The target is an ABM domain-containing protein from Terriglobales.

Target sequence (possibly one domain of the protein): MFVLHVELKVKTGLQQALENTYREVFVPAISPQPGFQSANLLRPVEDGADYRLTLVFDNQSLQQAWVATDVHQQVWPQVESQCVGFSAIGYNTV

Starting nanobody, numbered sequentially along the chain: QVQLVESGGGLVQAGGSLRLSCAASGSTSGIYRRGWYRQAPGKQRELVAAIDSDGSLEYADSVKGRFTLSRDNAKNTVYLQMNSLKPEDTAVYYCNVISFLSYWGQGTQVTVSS

All structures and binding outcomes described here are computed predictions, and none has been measured.

## Step 1: binder positions 32, 53 and 56

The first step combines Tyr32→Phe in CDR1 with Ser53→Asn and Ser56→Asn in CDR2. Tyr32 packs against target Gln64 and hydrogen-bonds to its backbone, while neither serine makes steady contact.

The variant is a better predicted binder and becomes the working design. Phe32 keeps the packing without the hydrogen bond, and neither asparagine engages the target. The tyrosine hydroxyl therefore seems dispensable, although the contacts do not explain the gain.

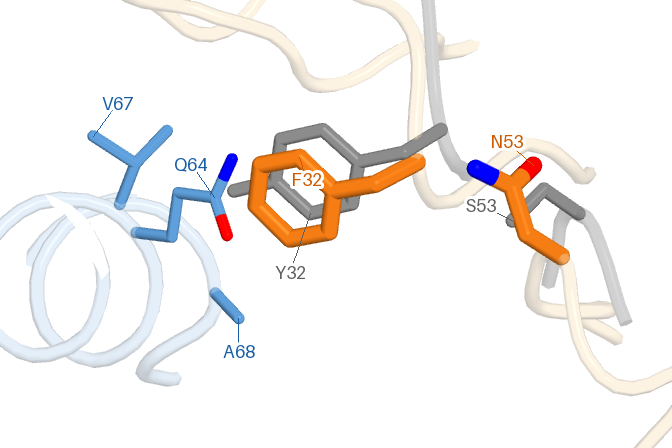
Tyr32→Phe and Ser53→Asn with target Gln64, Val67 and Ala68; old side chains are gray, new ones orange and target residues blue. These views use one predicted model apiece and draw its polar contacts as dashes; the text follows the consensus of the predictions, so the two can differ.

## Step 2: binder positions 32, 98 and 100

Phe32→Leu is joined by Ile98→Asn and Phe100→Leu in CDR3. Phe32 rests on target Gln64, and Ile98 on helical Val67 and Ala68. Phe100 covers the target's strand residues Phe2, Leu4, Ala88, Ile89 and Gly90, and its backbone hydrogen-bonds to Gln63.

A poorer predicted binder results, and it is set aside. Leu32 still reaches target Gln64, but Asn98 loses Ala68 and Leu100 loses Phe2 and Gly90. Binder Tyr37 also drops its hydrogen bond to target Gln73. Thinner coverage of a largely nonpolar surface is a plausible cause.

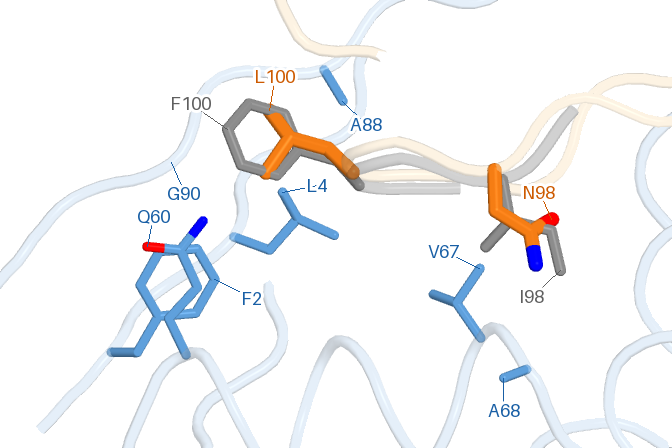
Phe100→Leu and Ile98→Asn with target Phe2, Leu4, Val67, Ala68 and Ala88.

## Step 3: binder positions 100, 101 and 102

Phe100→Tyr, Leu101→Ile and Ser102→Thr alter neighboring CDR3 residues. Beside the strand contacts of Phe100, Leu101 packs against target Leu4, Val6, Trp76, Phe86 and Ala88. Ser102 hydrogen-bonds to target Gln73 and, through its backbone, to Trp76.

The working design stays, as this is a poorer predicted binder. Tyr100 preserves the old contacts and Thr102 adds a hydrogen bond to target His72, but Ile101 loses Leu4 and Ala88. Binder Tyr37 and Asn96 also lose hydrogen bonds to target Gln73. Isoleucine branches close to the backbone and may fit this hydrophobic site less well.

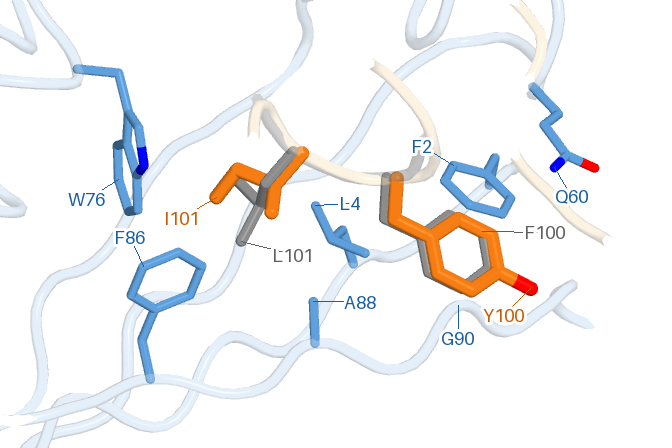
Phe100→Tyr and Leu101→Ile with target Phe2, Leu4, Trp76, Phe86 and Ala88.

## Step 4: binder positions 32, 101 and 103

The mutations are Phe32→Met, Leu101→Ile and Tyr103→His. Phe32 touches target Gln64, Leu101 occupies the site around Val6 and Trp76, and Tyr103 lies against Phe86.

This is a far poorer predicted binder and is discarded. No reliable binding pose emerges. Ile101 still allows a pose in step 3, which suggests that replacing one or both aromatic residues adds to the damage.

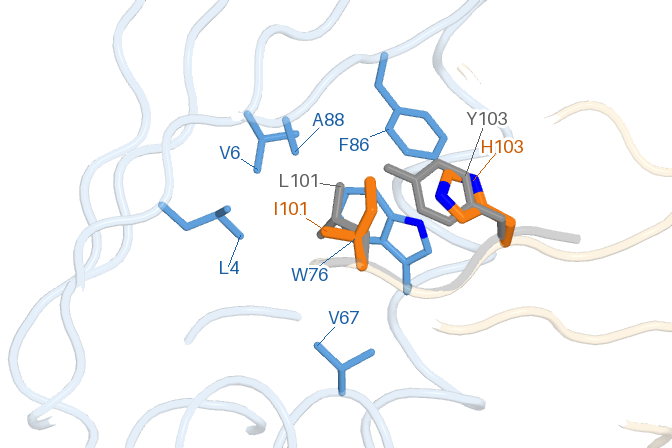
Leu101→Ile and Tyr103→His with target Leu4, Val6, Trp76 and Phe86.

## Step 5: binder positions 100 and 101

Phe100→Trp and Leu101→Gly replace the CDR3 pair that spans the target's hydrophobic surface from Phe2 and Leu4 to Trp76 and Phe86.

The pair gives a far poorer predicted binder, which is not kept. The complex cannot be modelled with confidence. Glycine removes a nonpolar side chain and loosens the loop, and tryptophan may be too bulky, but their effects cannot be separated.

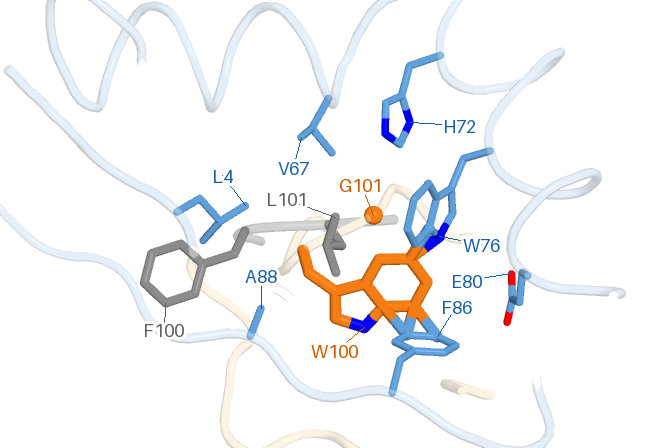
Phe100→Trp and Leu101→Gly with target Leu4, Trp76, Phe86 and Ala88.

## Step 6: binder positions 32 and 103

Phe32→Thr and Tyr103→Met exchange the rings that pack against target Gln64 and Phe86, respectively.

The outcome is a far poorer predicted binder, leaving the working design unchanged. Its placement on the target is uncertain. Because the rest of CDR3 is intact, at least one of these rings probably supplies needed packing or supports the loop.

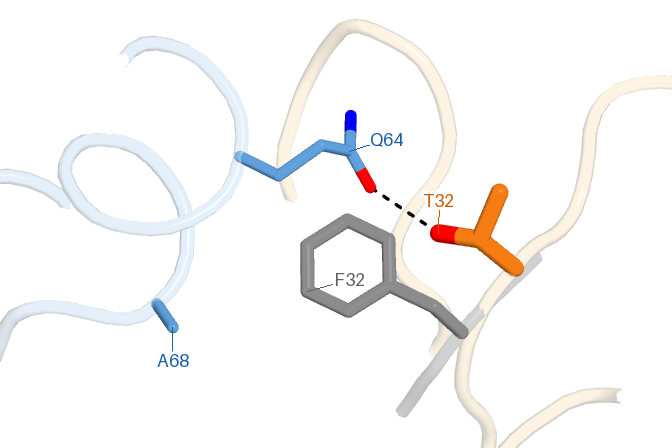
Phe32→Thr with target Gln64 and Ala68.

## Step 7: binder positions 32, 101 and 102

Next come Phe32→Ile, Leu101→Gln and Ser102→Lys. Phe32 contacts target Gln64, Leu101 sits among Val6, Trp76 and Phe86, and Ser102 hydrogen-bonds to Gln73 and Trp76.

Together they make a far poorer predicted binder, and none is retained. There is no dependable pose to inspect. Burying a polar amide among hydrophobic residues is likely to be costly, and the long, charged lysine may not fit in place of serine.

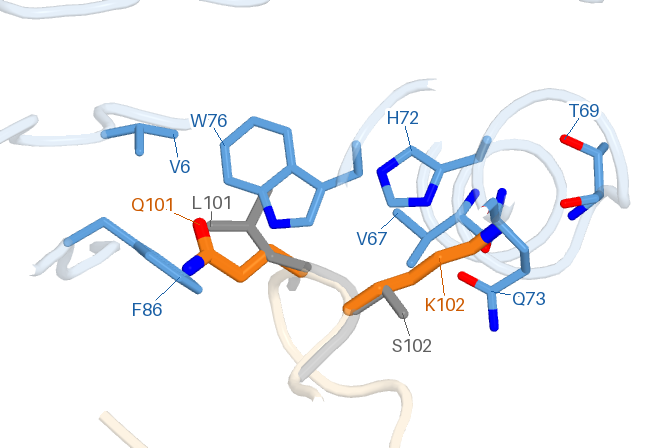
Leu101→Gln and Ser102→Lys, overlaid on the working design's pose, with target Val6, His72, Gln73, Trp76 and Phe86.

## Step 8: binder positions 30, 98 and 101

Gly30→Asn in CDR1 accompanies Ile98→Leu and Leu101→Phe. Gly30 has no steady contact, Ile98 lies on target Val67 and Ala68, and Leu101 meets Leu4, Val6, Trp76, Phe86 and Ala88.

This better predicted binder becomes the working design. Asn30 grazes target Gln60, Leu98 keeps the helix contacts, and Phe101 trades Leu4 for His72. The gain comes although binder Asn96 and Ser102 lose their hydrogen bonds to target Gln73, and Phe100 loses Gly90. The new ring may suit its aromatic surroundings, but the credit belongs to the mutations as a set.

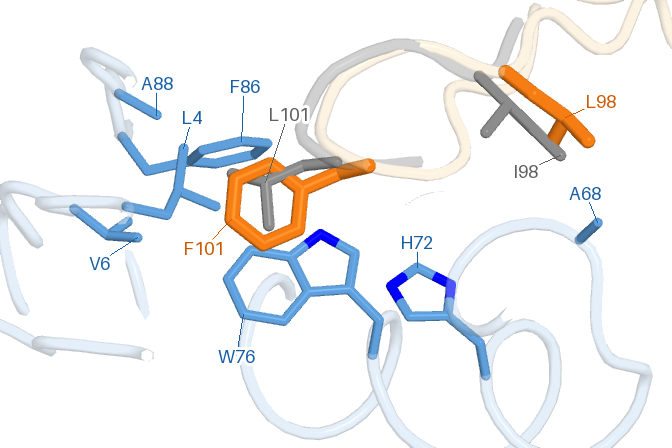
Leu101→Phe and Ile98→Leu with target Val6, Ala68, His72, Trp76 and Phe86.

## Step 9: binder positions 98 and 102

Leu98→Phe and Ser102→Ala both face the target's helices. Leu98 packs against target Val67 and Ala68, whereas Ser102 now only brushes Val67, His72 and Gln73.

Both mutations are carried forward, since they yield a better predicted binder. Each new residue keeps its predecessor's contacts, and binder Phe101 loses target His72, so the contacts offer no clear explanation. Phenylalanine may cover the helix more fully, or alanine may remove a hydroxyl that no longer has a partner on the target.

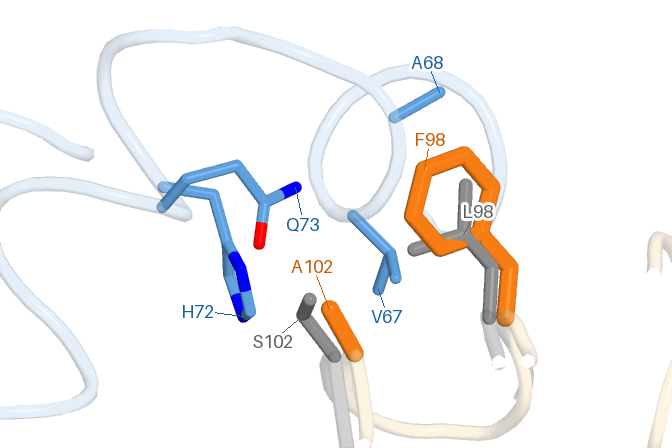
Leu98→Phe and Ser102→Ala with target Val67, Ala68, His72 and Gln73.

## Step 10: binder positions 98 and 101

Phe98→Leu and Phe101→Leu restore earlier residues. Phe98 contacts target Val67 and Ala68, and Phe101 contacts Val6, Trp76, Phe86 and Ala88.

The variant is a comparable predicted binder, so the working design stands. Leu98 keeps the same partners, Leu101 loses target Ala88, and binder Phe100 regains Gly90. With Ala102 present, these positions seem to need a well-fitting hydrophobic group, which need not be a ring.

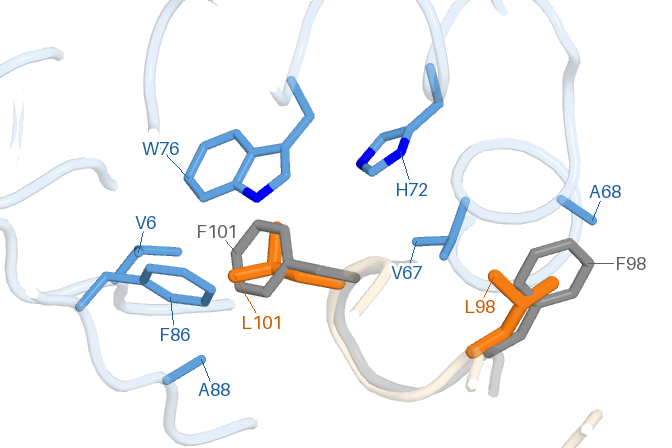
Phe101→Leu and Phe98→Leu with target Val6, Val67, Ala68, Trp76 and Phe86.

## Step 11: binder positions 32 and 99

Phe32→Ile is paired with Ser99→Ile. In the working design, Phe32 packs against target Gln64 and Val67, and Ser99 in CDR3 lightly touches Val67.

The result is a far poorer predicted binder and is dropped. No convincing pose is found. Losing the ring may weaken packing on the helix, or a larger residue at position 99 may crowd the loop.

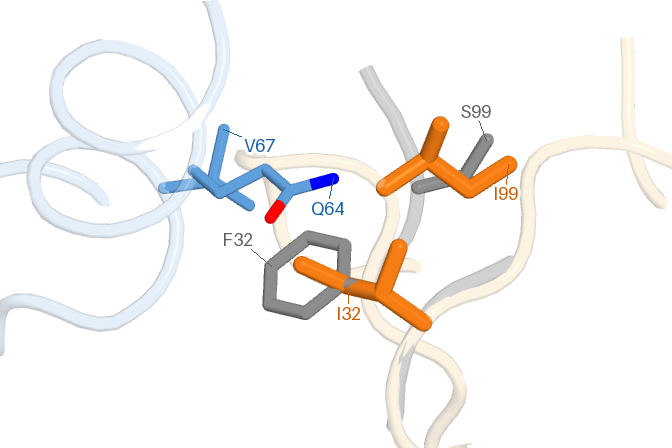
Phe32→Ile and Ser99→Ile, overlaid on the working design's pose, with target Gln64 and Val67.

## Step 12: binder positions 100 and 103

Phe100→Leu and Tyr103→Met change residues facing the target's strands. Phe100 covers target Phe2, Leu4, Ala88 and Ile89, and Tyr103 rests on Phe86.

A far poorer predicted binder follows, and the working design is retained. Leu100 keeps the backbone hydrogen bond to target Gln63 but loses Phe2 and Ile89, while Met103 only skims Phe86. Both positions lose packing, suggesting that broad, flat rings suit this surface better than aliphatic chains.

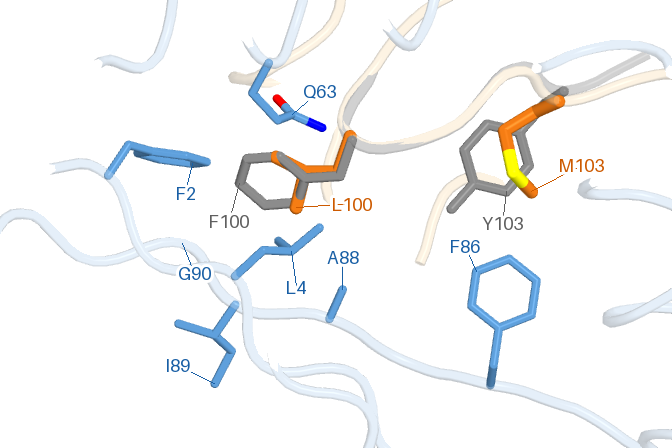
Phe100→Leu and Tyr103→Met with target Phe2, Leu4, Phe86, Ala88 and Ile89.

## Step 13: binder positions 32, 98 and 99

Phe32→Trp, Phe98→Pro and Ser99→Gln converge on target Val67, which all three old residues touch, Ser99 only faintly. Phe32 also meets target Gln64, and Phe98 meets Ala68.

The combination is rejected as a far poorer predicted binder. It has no well-defined pose. Proline may distort CDR3, while tryptophan and glutamine could crowd the helix.

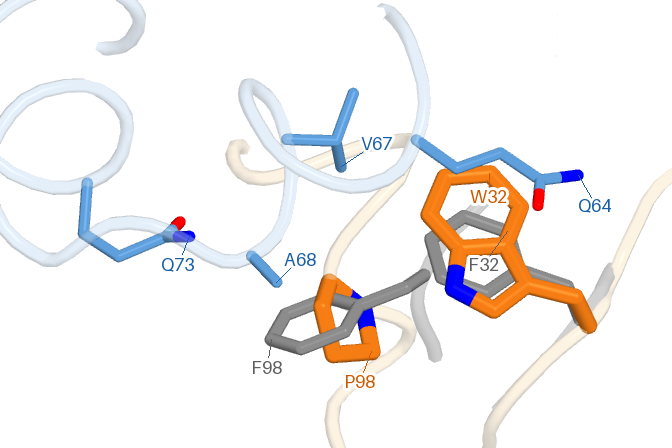
Phe32→Trp and Phe98→Pro, overlaid on the working design's pose, with target Gln64, Val67, Ala68 and Gln73.

## Step 14: binder positions 32 and 100

Phe32→Arg and Phe100→His introduce polar groups. The old rings lie against target Gln64 and Val67, and against Phe2, Leu4, Ala88 and Ile89, respectively.

This too is a far poorer predicted binder and goes no further. The model cannot place it confidently. A charged chain and a smaller, polar ring are probably poor substitutes for nonpolar packing.

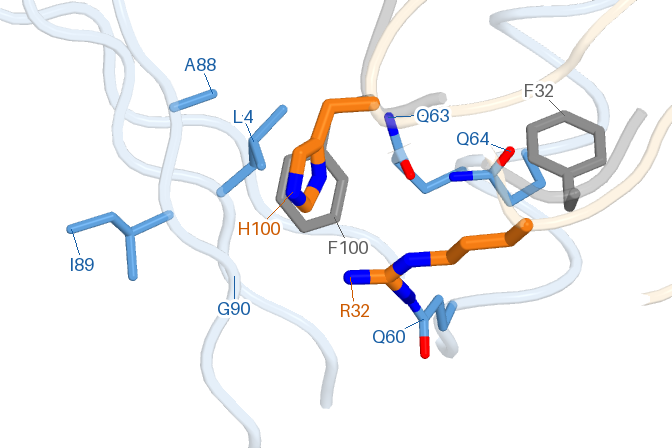
Phe100→His and Phe32→Arg with target Leu4, Gln63, Gln64, Ala88 and Ile89.

## Step 15: binder positions 32, 99 and 101

The mutations here are Phe32→His, Ser99→Met and Phe101→Met. Phe32 contacts target Gln64 and Val67, Ser99 grazes Val67, and Phe101 fills the site beside Val6 and Trp76.

They produce a far poorer predicted binder, which is not adopted. Without a trustworthy pose, the cause is unresolved. Every replacement of Ser99 so far has coincided with a change at Phe32, so either could be responsible.

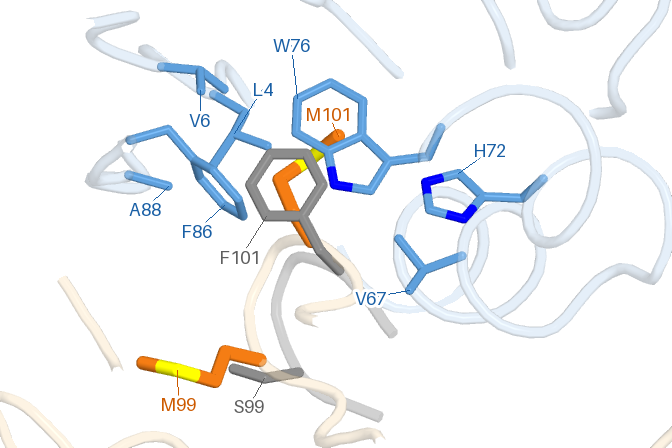
Phe101→Met and Ser99→Met with target Val6, Val67, Trp76 and Phe86.

## Step 16: binder positions 98 and 101

Phe98→Tyr adds a hydroxyl to the ring on target Val67 and Ala68. Phe101→Met replaces the ring that contacts target Val6, Trp76, Phe86 and Ala88.

The variant is a poorer predicted binder, and the working design remains. Tyr98 additionally reaches target Gln73 and binder Phe100 regains Gly90, but Met101 loses Val6 and Ala88. Flexible, unbranched methionine may fill the site less well than leucine or phenylalanine, though a cost from Tyr98 cannot be excluded.

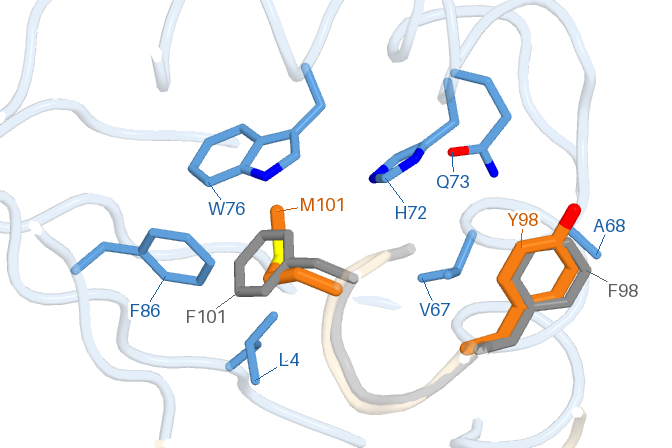
Phe101→Met and Phe98→Tyr with target Val67, Ala68, Gln73, Trp76 and Phe86.

## The final design and the target's preferences

The best design comes from step 9 and carries Gly30→Asn, Tyr32→Phe, Ser53→Asn, Ser56→Asn, Ile98→Phe, Leu101→Phe and Ser102→Ala. It is a far better predicted binder than the starting nanobody, with an interface modelled at moderate confidence.

Final sequence: QVQLVESGGGLVQAGGSLRLSCAASGSTSNIFRRGWYRQAPGKQRELVAAIDNDGNLEYADSVKGRFTLSRDNAKNTVYLQMNSLKPEDTAVYYCNVFSFFAYWGQGTQVTVSS

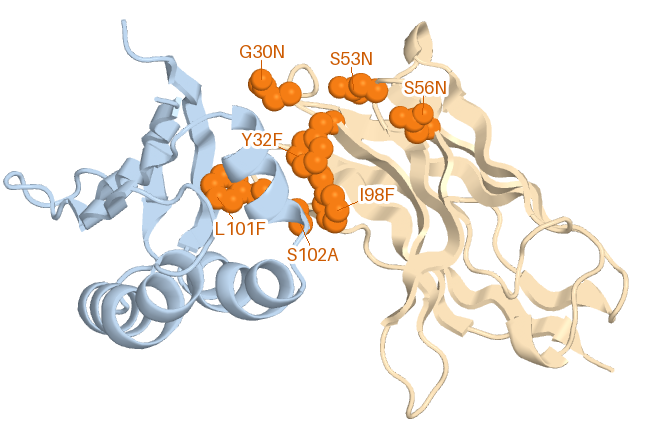
The final complex, with the target pale blue, the binder pale orange and side chains that differ from the start shown as orange spheres.

The predictions favor hydrophobic packing across the target's strands and adjacent helices, led by CDR3. Binder position 100 favors phenylalanine over target Phe2, Leu4, Ala88 and Ile89, with a backbone hydrogen bond to Gln63. Position 101 favors phenylalanine or leucine among target Val6, Trp76 and Phe86, and position 98 accepts the same residues on Val67 and Ala68. Binder Phe32 on target Gln64 and Val67, and Tyr103 on Phe86, are best kept, as are small residues at 99 and 102. In the framework, unaltered Gln1 contacts target Ser87 and Ala88, and Trp104 rests on Gln73.

The predictions disfavor polar or charged residues at the hydrophobic sites, isoleucine, methionine or glycine at 101, proline at 98, and aliphatic replacements for the rings at 32, 100 and 103. Hydrogen bonds to target Gln73 appear more expendable than this packing. Because every step changes several residues, each single-position preference remains an inference.